# A helical minibinder against a DUF2170 protein

A lone arginine stands out in this binding site, a stretch of β-strands and loops whose other charged residues are acidic and whose remaining surface mixes hydrophobic and polar side chains. The target is a DUF2170 domain-containing protein from Xanthomonadales, and the binder is a helical miniprotein of 84 residues. All structures and binding effects described here are predicted by computation, and none is measured in a laboratory.

Target sequence: MTGRDTRELHRQLDKRYADTNDITVELIDEAEPVINLTLHAYGDMQVQVAASSSQIAVSTVLVDAELVRDRSGFNDACMRINPINPLSNLGLTQIGGRDTYIVFGELSTQASMDELDEELQALALNTLDAAETLKTHFL

Starting binder sequence: GELRKRQINIVRWRAASHKMTDLAYEIMESGDKDEKAIKEFLDAAEKMIKDEMKEPLKELKKVLDNRLGGKSKKVMEIVDKVLN

This is the structural model for those sequences.
């Protein structure tokens, strides 16, 4: 069984969520495709999905690092939360010179649409839980 | 706007890093002789620079240096060249 690329994954997600108002599926940039999902049950949370040859990557932004006070204490708190989080975890990355905290997860390229849906639900809950738990660190 | 562009590029970076890691192992396992994997790795590294992912590429370099244990001179040469 070969893995799926992002375009094939998009068609499958579009089909899965076609009959519901819970998730809106959008394919971004035909040349370098990324799937954007709007999770309406979670305050229109924006979640991004792309496939590589080995896995499906899923993520959403938690907060710009510029909006975090006490980065060292915040990082320690994130690391302590991660073992509790199901399926997805807190991370820090830098794109375009800007540090950004994210919640991220991944699955095998062989994952079912049910497994991906479970990943999305858990990621959304982890993101909301992190925002609430860590809110005293936000400016 | 800018947040949406950053969100998209974050997942692109993650996908690119996974692809580059796989290619790095392929290059190492071939004894630095898999020319197709070498070209694909170079192209991916150059694209990261064009997409303003220089800092993430530096982090990927550290990870690859450790994981490959010095067994691919070609991988490290490419990353160093692209980073300057």
């Amino acid at each position: 069984m070969t893995g799926r690329d992002t375009r094939e994954l998009h068609r499958q997600l579009d089909k899965r969520y076609a009959d519901t108002n819970d998730i809106t599926v959008e394919l971004i940039d035909e040349a370098e495709p990324v799937i954007n999902l709007t999770l309406h049950a979670y305050g229109d949370m924006q979640v991004q999905v792309a496939a590589s040859s080995s896995q499906i990557a899923v993520s959403t932004v938690l907060v710009d690092a510029e909006l975090v006070r006490d980065r060292s204490g915040f990082n320690d708190a994130c690391m302590r939360i991660n073992p509790i989080n199901p399926l997805s975890n807190l991370g820090l990355t830098q794109i375009g010179g800007r540090d950004t905290y994210i919640v991220f997860g991944e699955l095998s390229t062989q994952a079912s649409m049910d497994e991906l849906d479970e990943e999305l639900q858990a990621l959304a809950l982890n993101t909301l839980d992190a925002a609430e738990t860590l809110k005293t660190h936000f400016l | 706007g800018e947040l949406r562009k950053r969100q998209i590029n974050i997942v692109r970076w993650r996908a690119a890093s996974h692809k580059m890691t796989d290619l790095a192992y392929e290059i190492m396992e071939s004894g630095d002789k898999d020319e197709k994997a070498i070209k694909e790795f170079l192209d991916a590294a150059e694209k990261m620079i064009k997409d303003e992912m220089k800092e993430p590429l530096k982090e990927l370099k550290k990870v690859l240096d450790n994981r490959l244990g010095g067994k691919s001179k070609k991988v490290m040469e490419i990353v160093d060249k692209v980073l300057n």

The binder lays its first helix across the target's strands, while helix 2, helix 3 and the loop between them reach the target around Glu32 and Gln94 to Gly96. Each mutant is made from, and compared with, the baseline, meaning the best design so far.

## Helix 1 across the strands

The first mutant combines two edits in helix 1, valine 11 to alanine and lysine 19 to threonine. Predicted affinity is higher. Val11 rests against the target's Val34, Gln48, Val49, Ala50 and Ala57, whereas the smaller alanine reaches only Val34 and Gln48. Lys19 has no lasting partner, but Thr19 lies against the target's Ser53 and hydrogen bonds to its backbone.

Alanine may let the helix sit more comfortably, or threonine may secure it to the serine loop. Because the edits arrive together, neither can take the credit alone. Both enter the baseline.

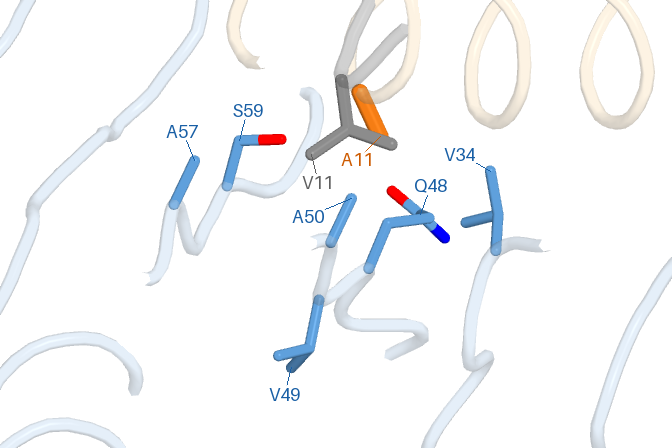
Valine 11 to alanine, with the old side chain in gray, the new one in orange, and target residues including Val34, Gln48 and Ala57 in blue. In every panel, a dashed line is a polar contact in that particular model; some don't hold up in repeat predictions, and the text doesn't count them.

Changing glutamine 7 to leucine, a turn before position 11, gives a far poorer predicted binder. Gln7 fits against the target's Gln48 and Val61, a polar residue and a hydrophobic one. The leucine mutant cannot be placed reliably on the target, so there are no new contacts to compare. Glutamine's polar tip or unbranched stem may suit this mixed surface, but that is conjecture. Gln7 stays.

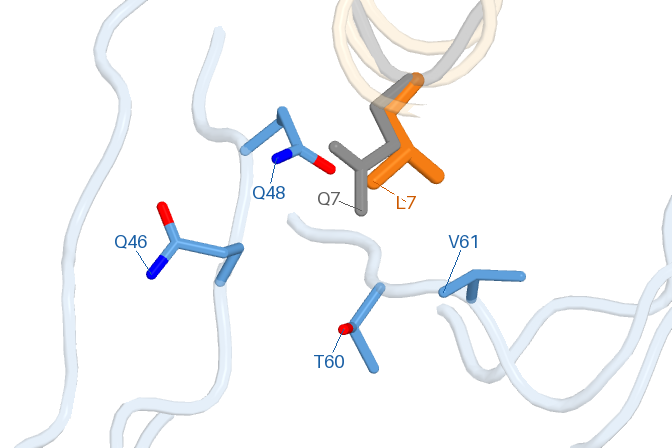
Glutamine 7 to leucine, with the target's Gln46, Gln48, Thr60 and Val61.

## Loops on binder and target

The edit of methionine 53 to alanine, in the binder's loop between helices 2 and 3, is predicted to be advantageous. Methionine only grazes the target's Ile95, and alanine makes similarly faint contact with Gln94 and Ile95. The clearer changes are elsewhere: the binder's Glu52 now leans on the target's Gly96 and its Trp13 on Thr93, although its Ile10 loses touch with Thr100. Removing a long side chain plausibly gives the neighbours room to settle. Ala53 is carried forward.

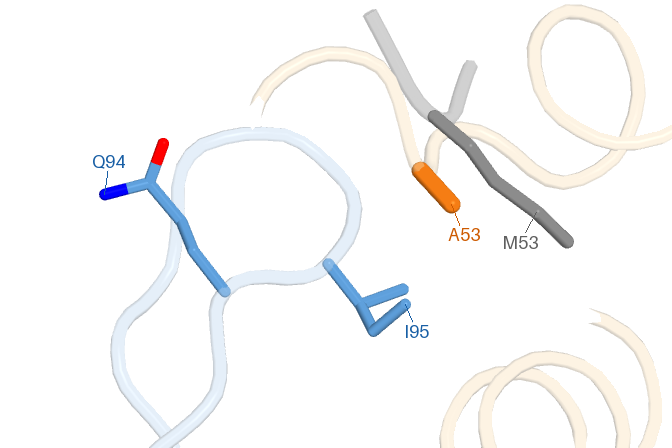
Methionine 53 to alanine, beside the target's Gln94 and Ile95.

Histidine 18 to asparagine is paired with glutamate 26 to lysine, both in the binder's first helix, and predicted affinity is about the same. His18 lies against the target's Ser52 and Gln55. Asparagine keeps those contacts and adds hydrogen bonds to Ser52, Ser53 and Ser54, while binder position 26 has no steady partner with either charge.

Elsewhere, the binder's Arg12 trades a salt bridge with the target's Asp29 for one with Glu30, and its Ile8 and Thr19 lose their packing against Ile28 and Ser53, respectively. Gains and losses may cancel, a reminder that extra hydrogen bonds need not improve a design. Neither edit is kept.

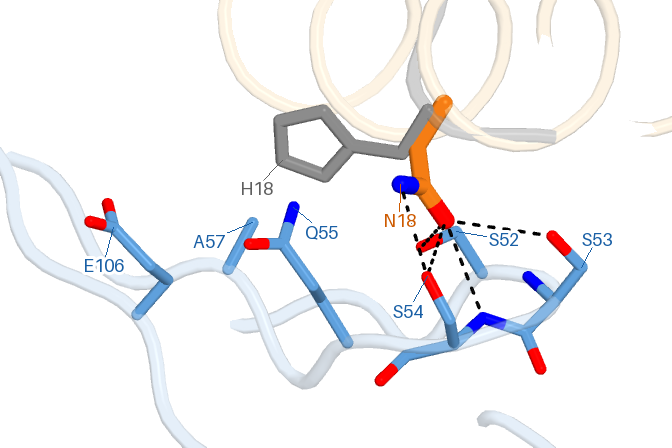
Histidine 18 to asparagine, with target residues including Ser52, Ser53, Ser54 and Gln55.

## The N-terminal half of helix 1

Isoleucine 8 to methionine is predicted to be tolerated, with no clear gain. Ile8 covers the target's hydrophobic Ile28 and Val34. The longer, flexible methionine does so too and extends to Asn36 and Gln48, but touching these polar residues appears to add little. The baseline retains isoleucine.

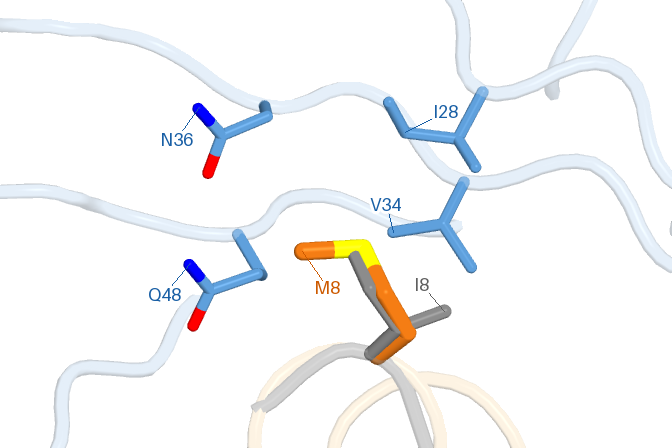
Isoleucine 8 to methionine, facing the target's Ile28, Val34, Asn36 and Gln48.

At the start of the helix, glutamate 2 to serine leaves predicted affinity essentially unchanged. Neither side chain holds a contact with the target. The mutant loses the salt bridge from the binder's Arg12 to Asp29 and the packing of its Trp13 against Ile95, apparently at little cost. Glu2 remains.

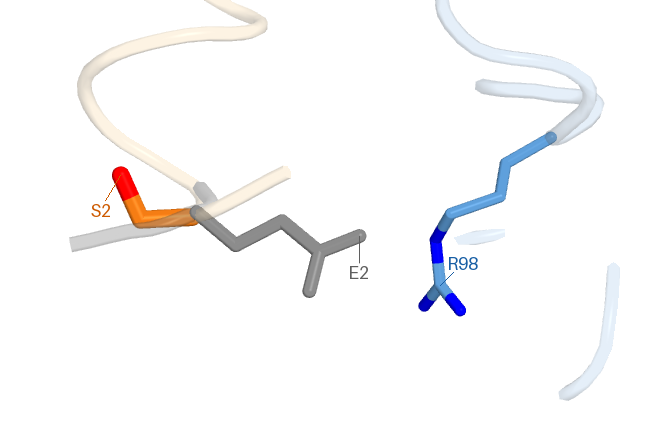
Glutamate 2 to serine, shown with the target's Arg98.

With tryptophan 13 to methionine, the design is a better predicted binder. Trp13 sits against the target's Thr93 and Ile95 and hydrogen bonds to Thr93. Methionine gives up the hydrogen bond but still touches both residues. The contacts alone do not explain the gain, though a slim, flexible chain may fit these β-branched residues more easily than a rigid indole ring. Met13 joins the baseline.

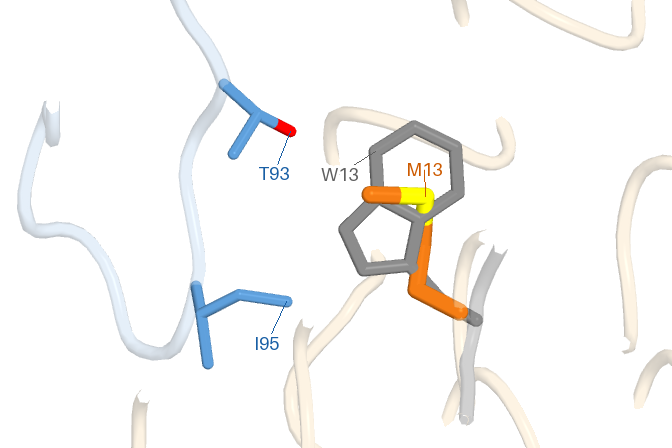
Tryptophan 13 to methionine, next to the target's Thr93 and Ile95.

## The scaffold behind the interface

Methionine 28 to leucine, far along helix 1, is predicted to be neutral. Neither residue engages the target, and exchanging hydrophobic side chains of similar size probably disturbs the binder's fold very little. The edit is not adopted.

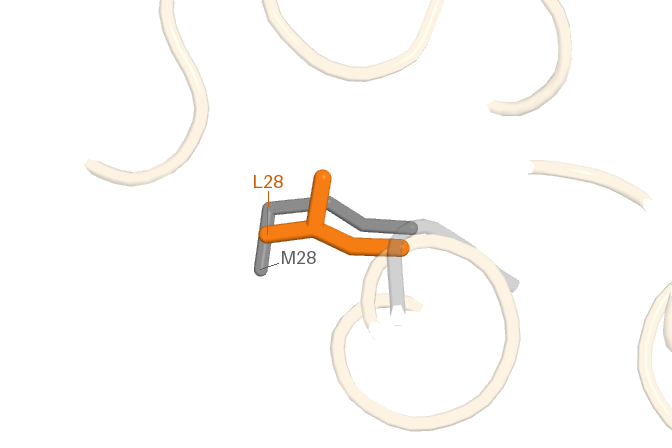
Methionine 28 to leucine, with no target residue near enough to draw.

In helix 4, glutamate 77 to aspartate yields a comparable predicted binder. The side chain shortens by a methylene group, keeps its negative charge and has no stable target contact in either form. The baseline keeps Glu77.

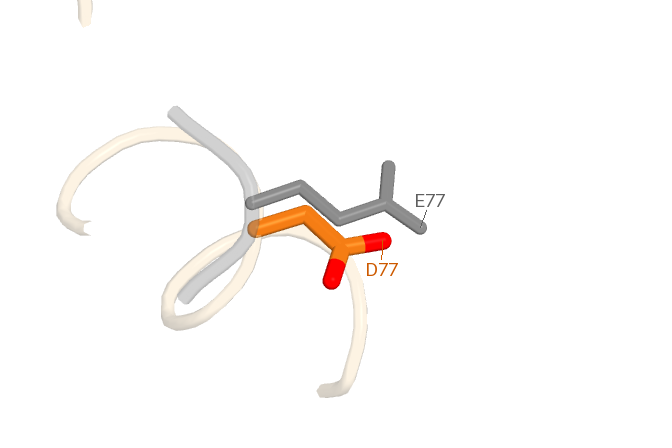
Glutamate 77 to aspartate, with no target residue within drawing range.

## Charged patches at the target's Asp64 and Glu32

Predicted affinity is lower after the edit of arginine 6 to histidine in helix 1. Arg6 forms a salt bridge with the target's Asp64, hydrogen bonds to Thr100 and lies along Ile95 and Arg98. That last residue is the site's lone arginine, so two positive charges sit close together here.

Histidine, shorter and mostly uncharged, keeps the hydrogen bond and the packing but loses the salt bridge. The binder's Leu3, Ile10 and Thr19 also lose packing against Val61, Ile95 and Ser53, respectively. The attraction to Asp64 seems to be worth more than relief from the like charge. Arg6 is retained.

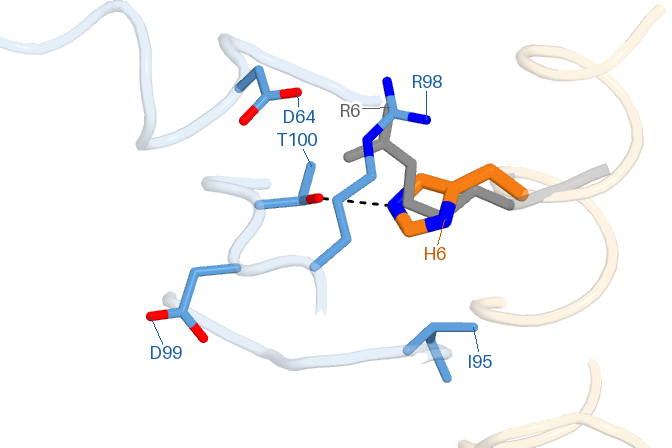
Arginine 6 to histidine, among the target's Asp64, Ile95, Arg98, Asp99 and Thr100.

Lysine 47 to asparagine, in helix 2, is predicted to be advantageous. Both side chains rest against the target's Glu32, and the only other change is that the binder's Met13 no longer touches Ile95, so the contacts offer no clear reason. A lysine might look ideal beside a glutamate, but the salt bridge they share in the starting design is already absent from the baseline. Asn47 is carried forward.

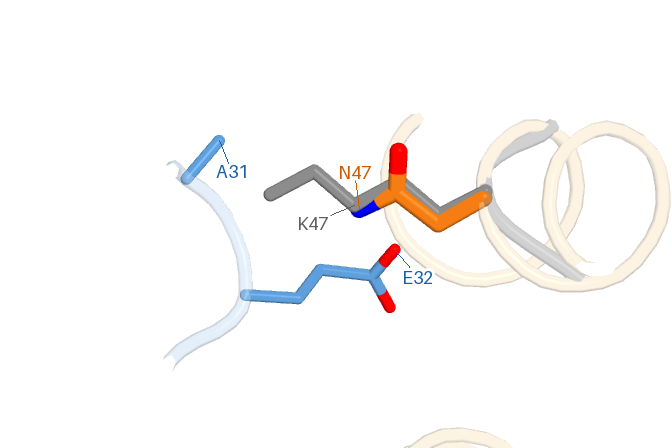
Lysine 47 to asparagine, beside the target's Ala31 and Glu32.

## Hydrophobic patches at the target's Val34 and Ile95

A mutant carrying isoleucine 8 to serine and asparagine 47 to arginine is a poorer predicted binder. In the current baseline Ile8 presses on the target's Val34, whereas the small, polar serine only brushes Ile28, Val34 and Gln48. Arg47 stays against the target's Glu32 and adds a salt bridge to Asp29. The binder's Arg12 switches from Glu30 to Asp29, and its Gln7 and Thr19 lose packing against Val61 and Ser53.

Lost hydrophobic contact at position 8 is a reasonable suspect, although the two edits cannot be separated. Both are dropped.

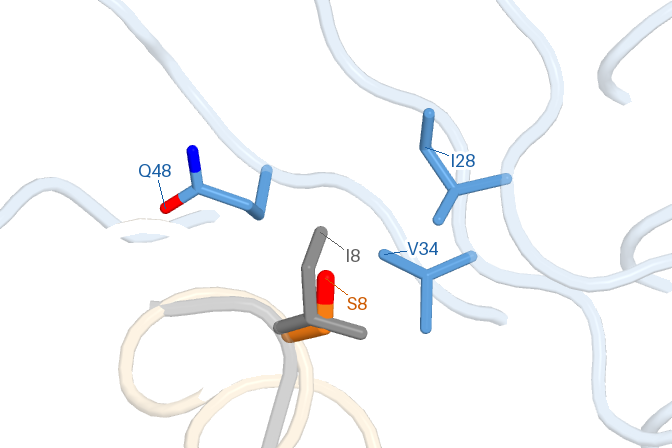
Isoleucine 8 to serine, with the target's Ile28, Val34 and Gln48.

Alanine 53 to phenylalanine, in the binder's loop, is predicted to be severely damaging. Where alanine skims the target's Gln94 and Ile95, the aromatic ring sits firmly against Ile95, and other contacts shift. The binder's Met13 moves from Thr93 to Ile95, its His18 gains a hydrogen bond to Gln55, and its Asn47 and Asp51 draw away from the target's Glu32.

Bulk in this loop may push the binder out of its preferred seating. That reading also fits the advantage of alanine over methionine here. Ala53 stays.

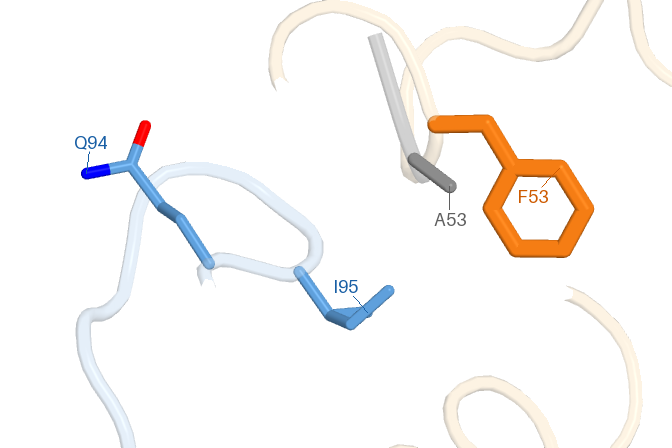
Alanine 53 to phenylalanine, beside the target's Gln94 and Ile95.

For isoleucine 8 to tryptophan, predicted affinity is lower. The large ring meets the target's Ile28 but gives up the contact that isoleucine makes with Val34. Taken together, the variants at this helix 1 position suggest a need to cover Val34: isoleucine and methionine do so and fare alike, while the tryptophan and serine mutants do not and fare worse. Ile8 is kept.

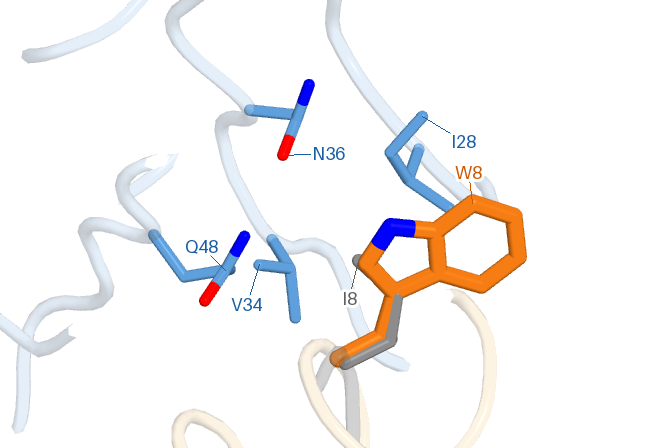
Isoleucine 8 to tryptophan, facing the target's Ile28, Val34, Asn36 and Gln48.

## Helix 1 opposite the target's Glu106 and Asp64

In the middle of helix 1, arginine 14 to proline makes a much poorer predicted binder. Arg14 uses its whole length, lying against the target's Ala57 and Phe104, hydrogen bonding to the backbone of Val58 and Gly105, and forming a salt bridge with Glu106. Proline keeps only the Ala57 contact.

The binder's Arg6 and Thr19 also lose their hydrogen bonds to the target, and new polar contacts from its Arg12 and His18 do not compensate. Proline lacks the backbone NH that a helix relies on, so distortion may compound the loss of the side chain. The baseline keeps Arg14.

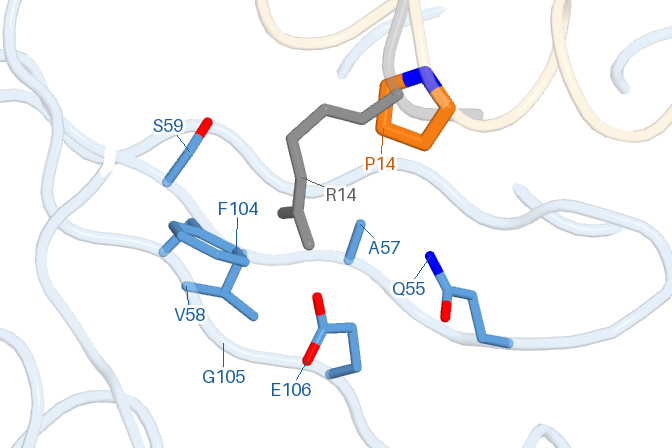
Arginine 14 to proline, with target residues including Ala57, Val58, Phe104, Gly105 and Glu106.

Arginine 6 to glutamine is predicted to be damaging. Glutamine preserves the hydrogen bond to the target's Thr100 and the contact with Ile95, and it adds hydrogen bonds to the backbone of Ile95 and Arg98. The binder's Met13 also regains Ile95. Yet a neutral amide cannot form the salt bridge to Asp64, and the new hydrogen bonds seem an inadequate substitute. The edit is set aside.

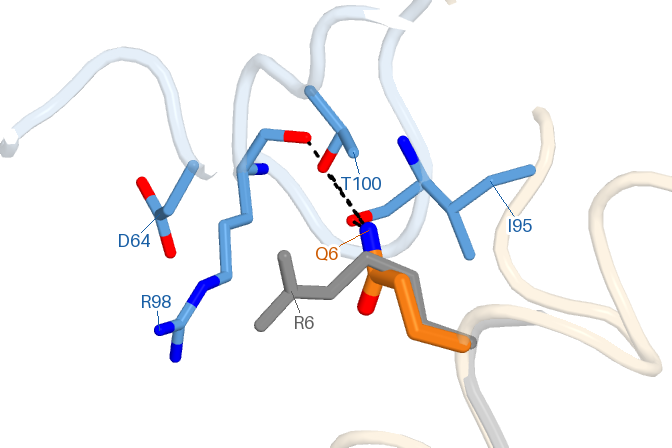
Arginine 6 to glutamine, among the target's Asp64, Ile95, Arg98 and Thr100.

With arginine 6 to proline, predicted affinity is again lower. Proline scarcely reaches the target's Ile95 and makes none of arginine's other contacts. Nearby, the binder's Leu3 leaves Val61 and its Arg4 loses a salt bridge to the target's Glu26, which suggests that the start of the helix is unsettled. Every replacement tried at position 6 forfeits the pairing with Asp64, making that a likely shared cause. Arg6 remains.

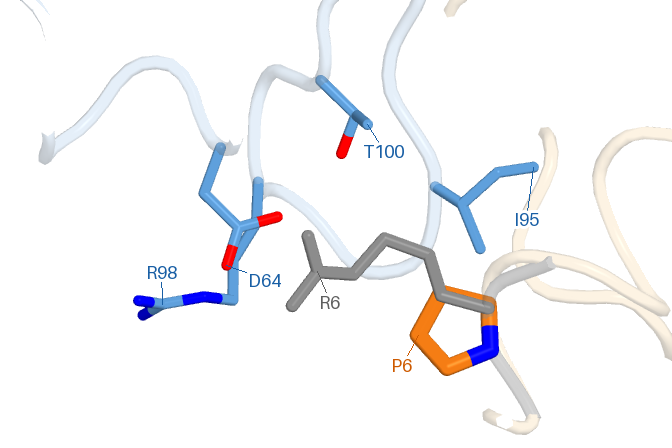
Arginine 6 to proline, with the target's Asp64, Ile95, Arg98 and Thr100.

## The whole interface

The best design of the series carries valine 11 to alanine, tryptophan 13 to methionine, lysine 19 to threonine, lysine 47 to asparagine and methionine 53 to alanine. It is a far better predicted binder than the starting design, and its interface is modelled with confidence.

Final binder sequence: GELRKRQINIARMRAASHTMTDLAYEIMESGDKDEKAIKEFLDAAENMIKDEAKEPLKELKKVLDNRLGGKSKKVMEIVDKVLN

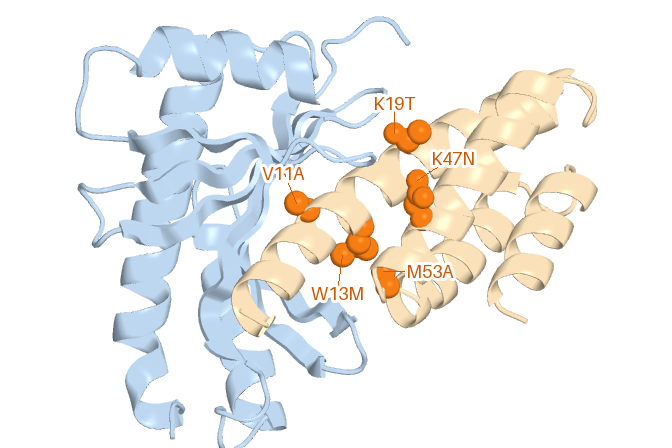
The whole final complex, with the target in pale blue, the binder in pale orange and the side chains that differ from the start as orange spheres.

The predictions favor an unbroken first helix with arginines at positions 6 and 14, paired with the target's Asp64 and Glu106. Between them, they favor glutamine at position 7 against the target's Gln48 and Val61, and a medium-sized hydrophobic residue, isoleucine or methionine, at position 8 over Val34.

Around these positions, smaller side chains often do better in the models: methionine at 13 against the target's Thr93, asparagine at 47 beside Glu32, and alanine at 53 near Ile95. Alanine at 11 and threonine at 19 are favored as a pair, while the edits tried at binder positions 2, 28 and 77 make little difference. The predictions argue against proline at 6 or 14, loss of the positive charge at 6, leucine at 7, and large aromatic rings at 8 or 53.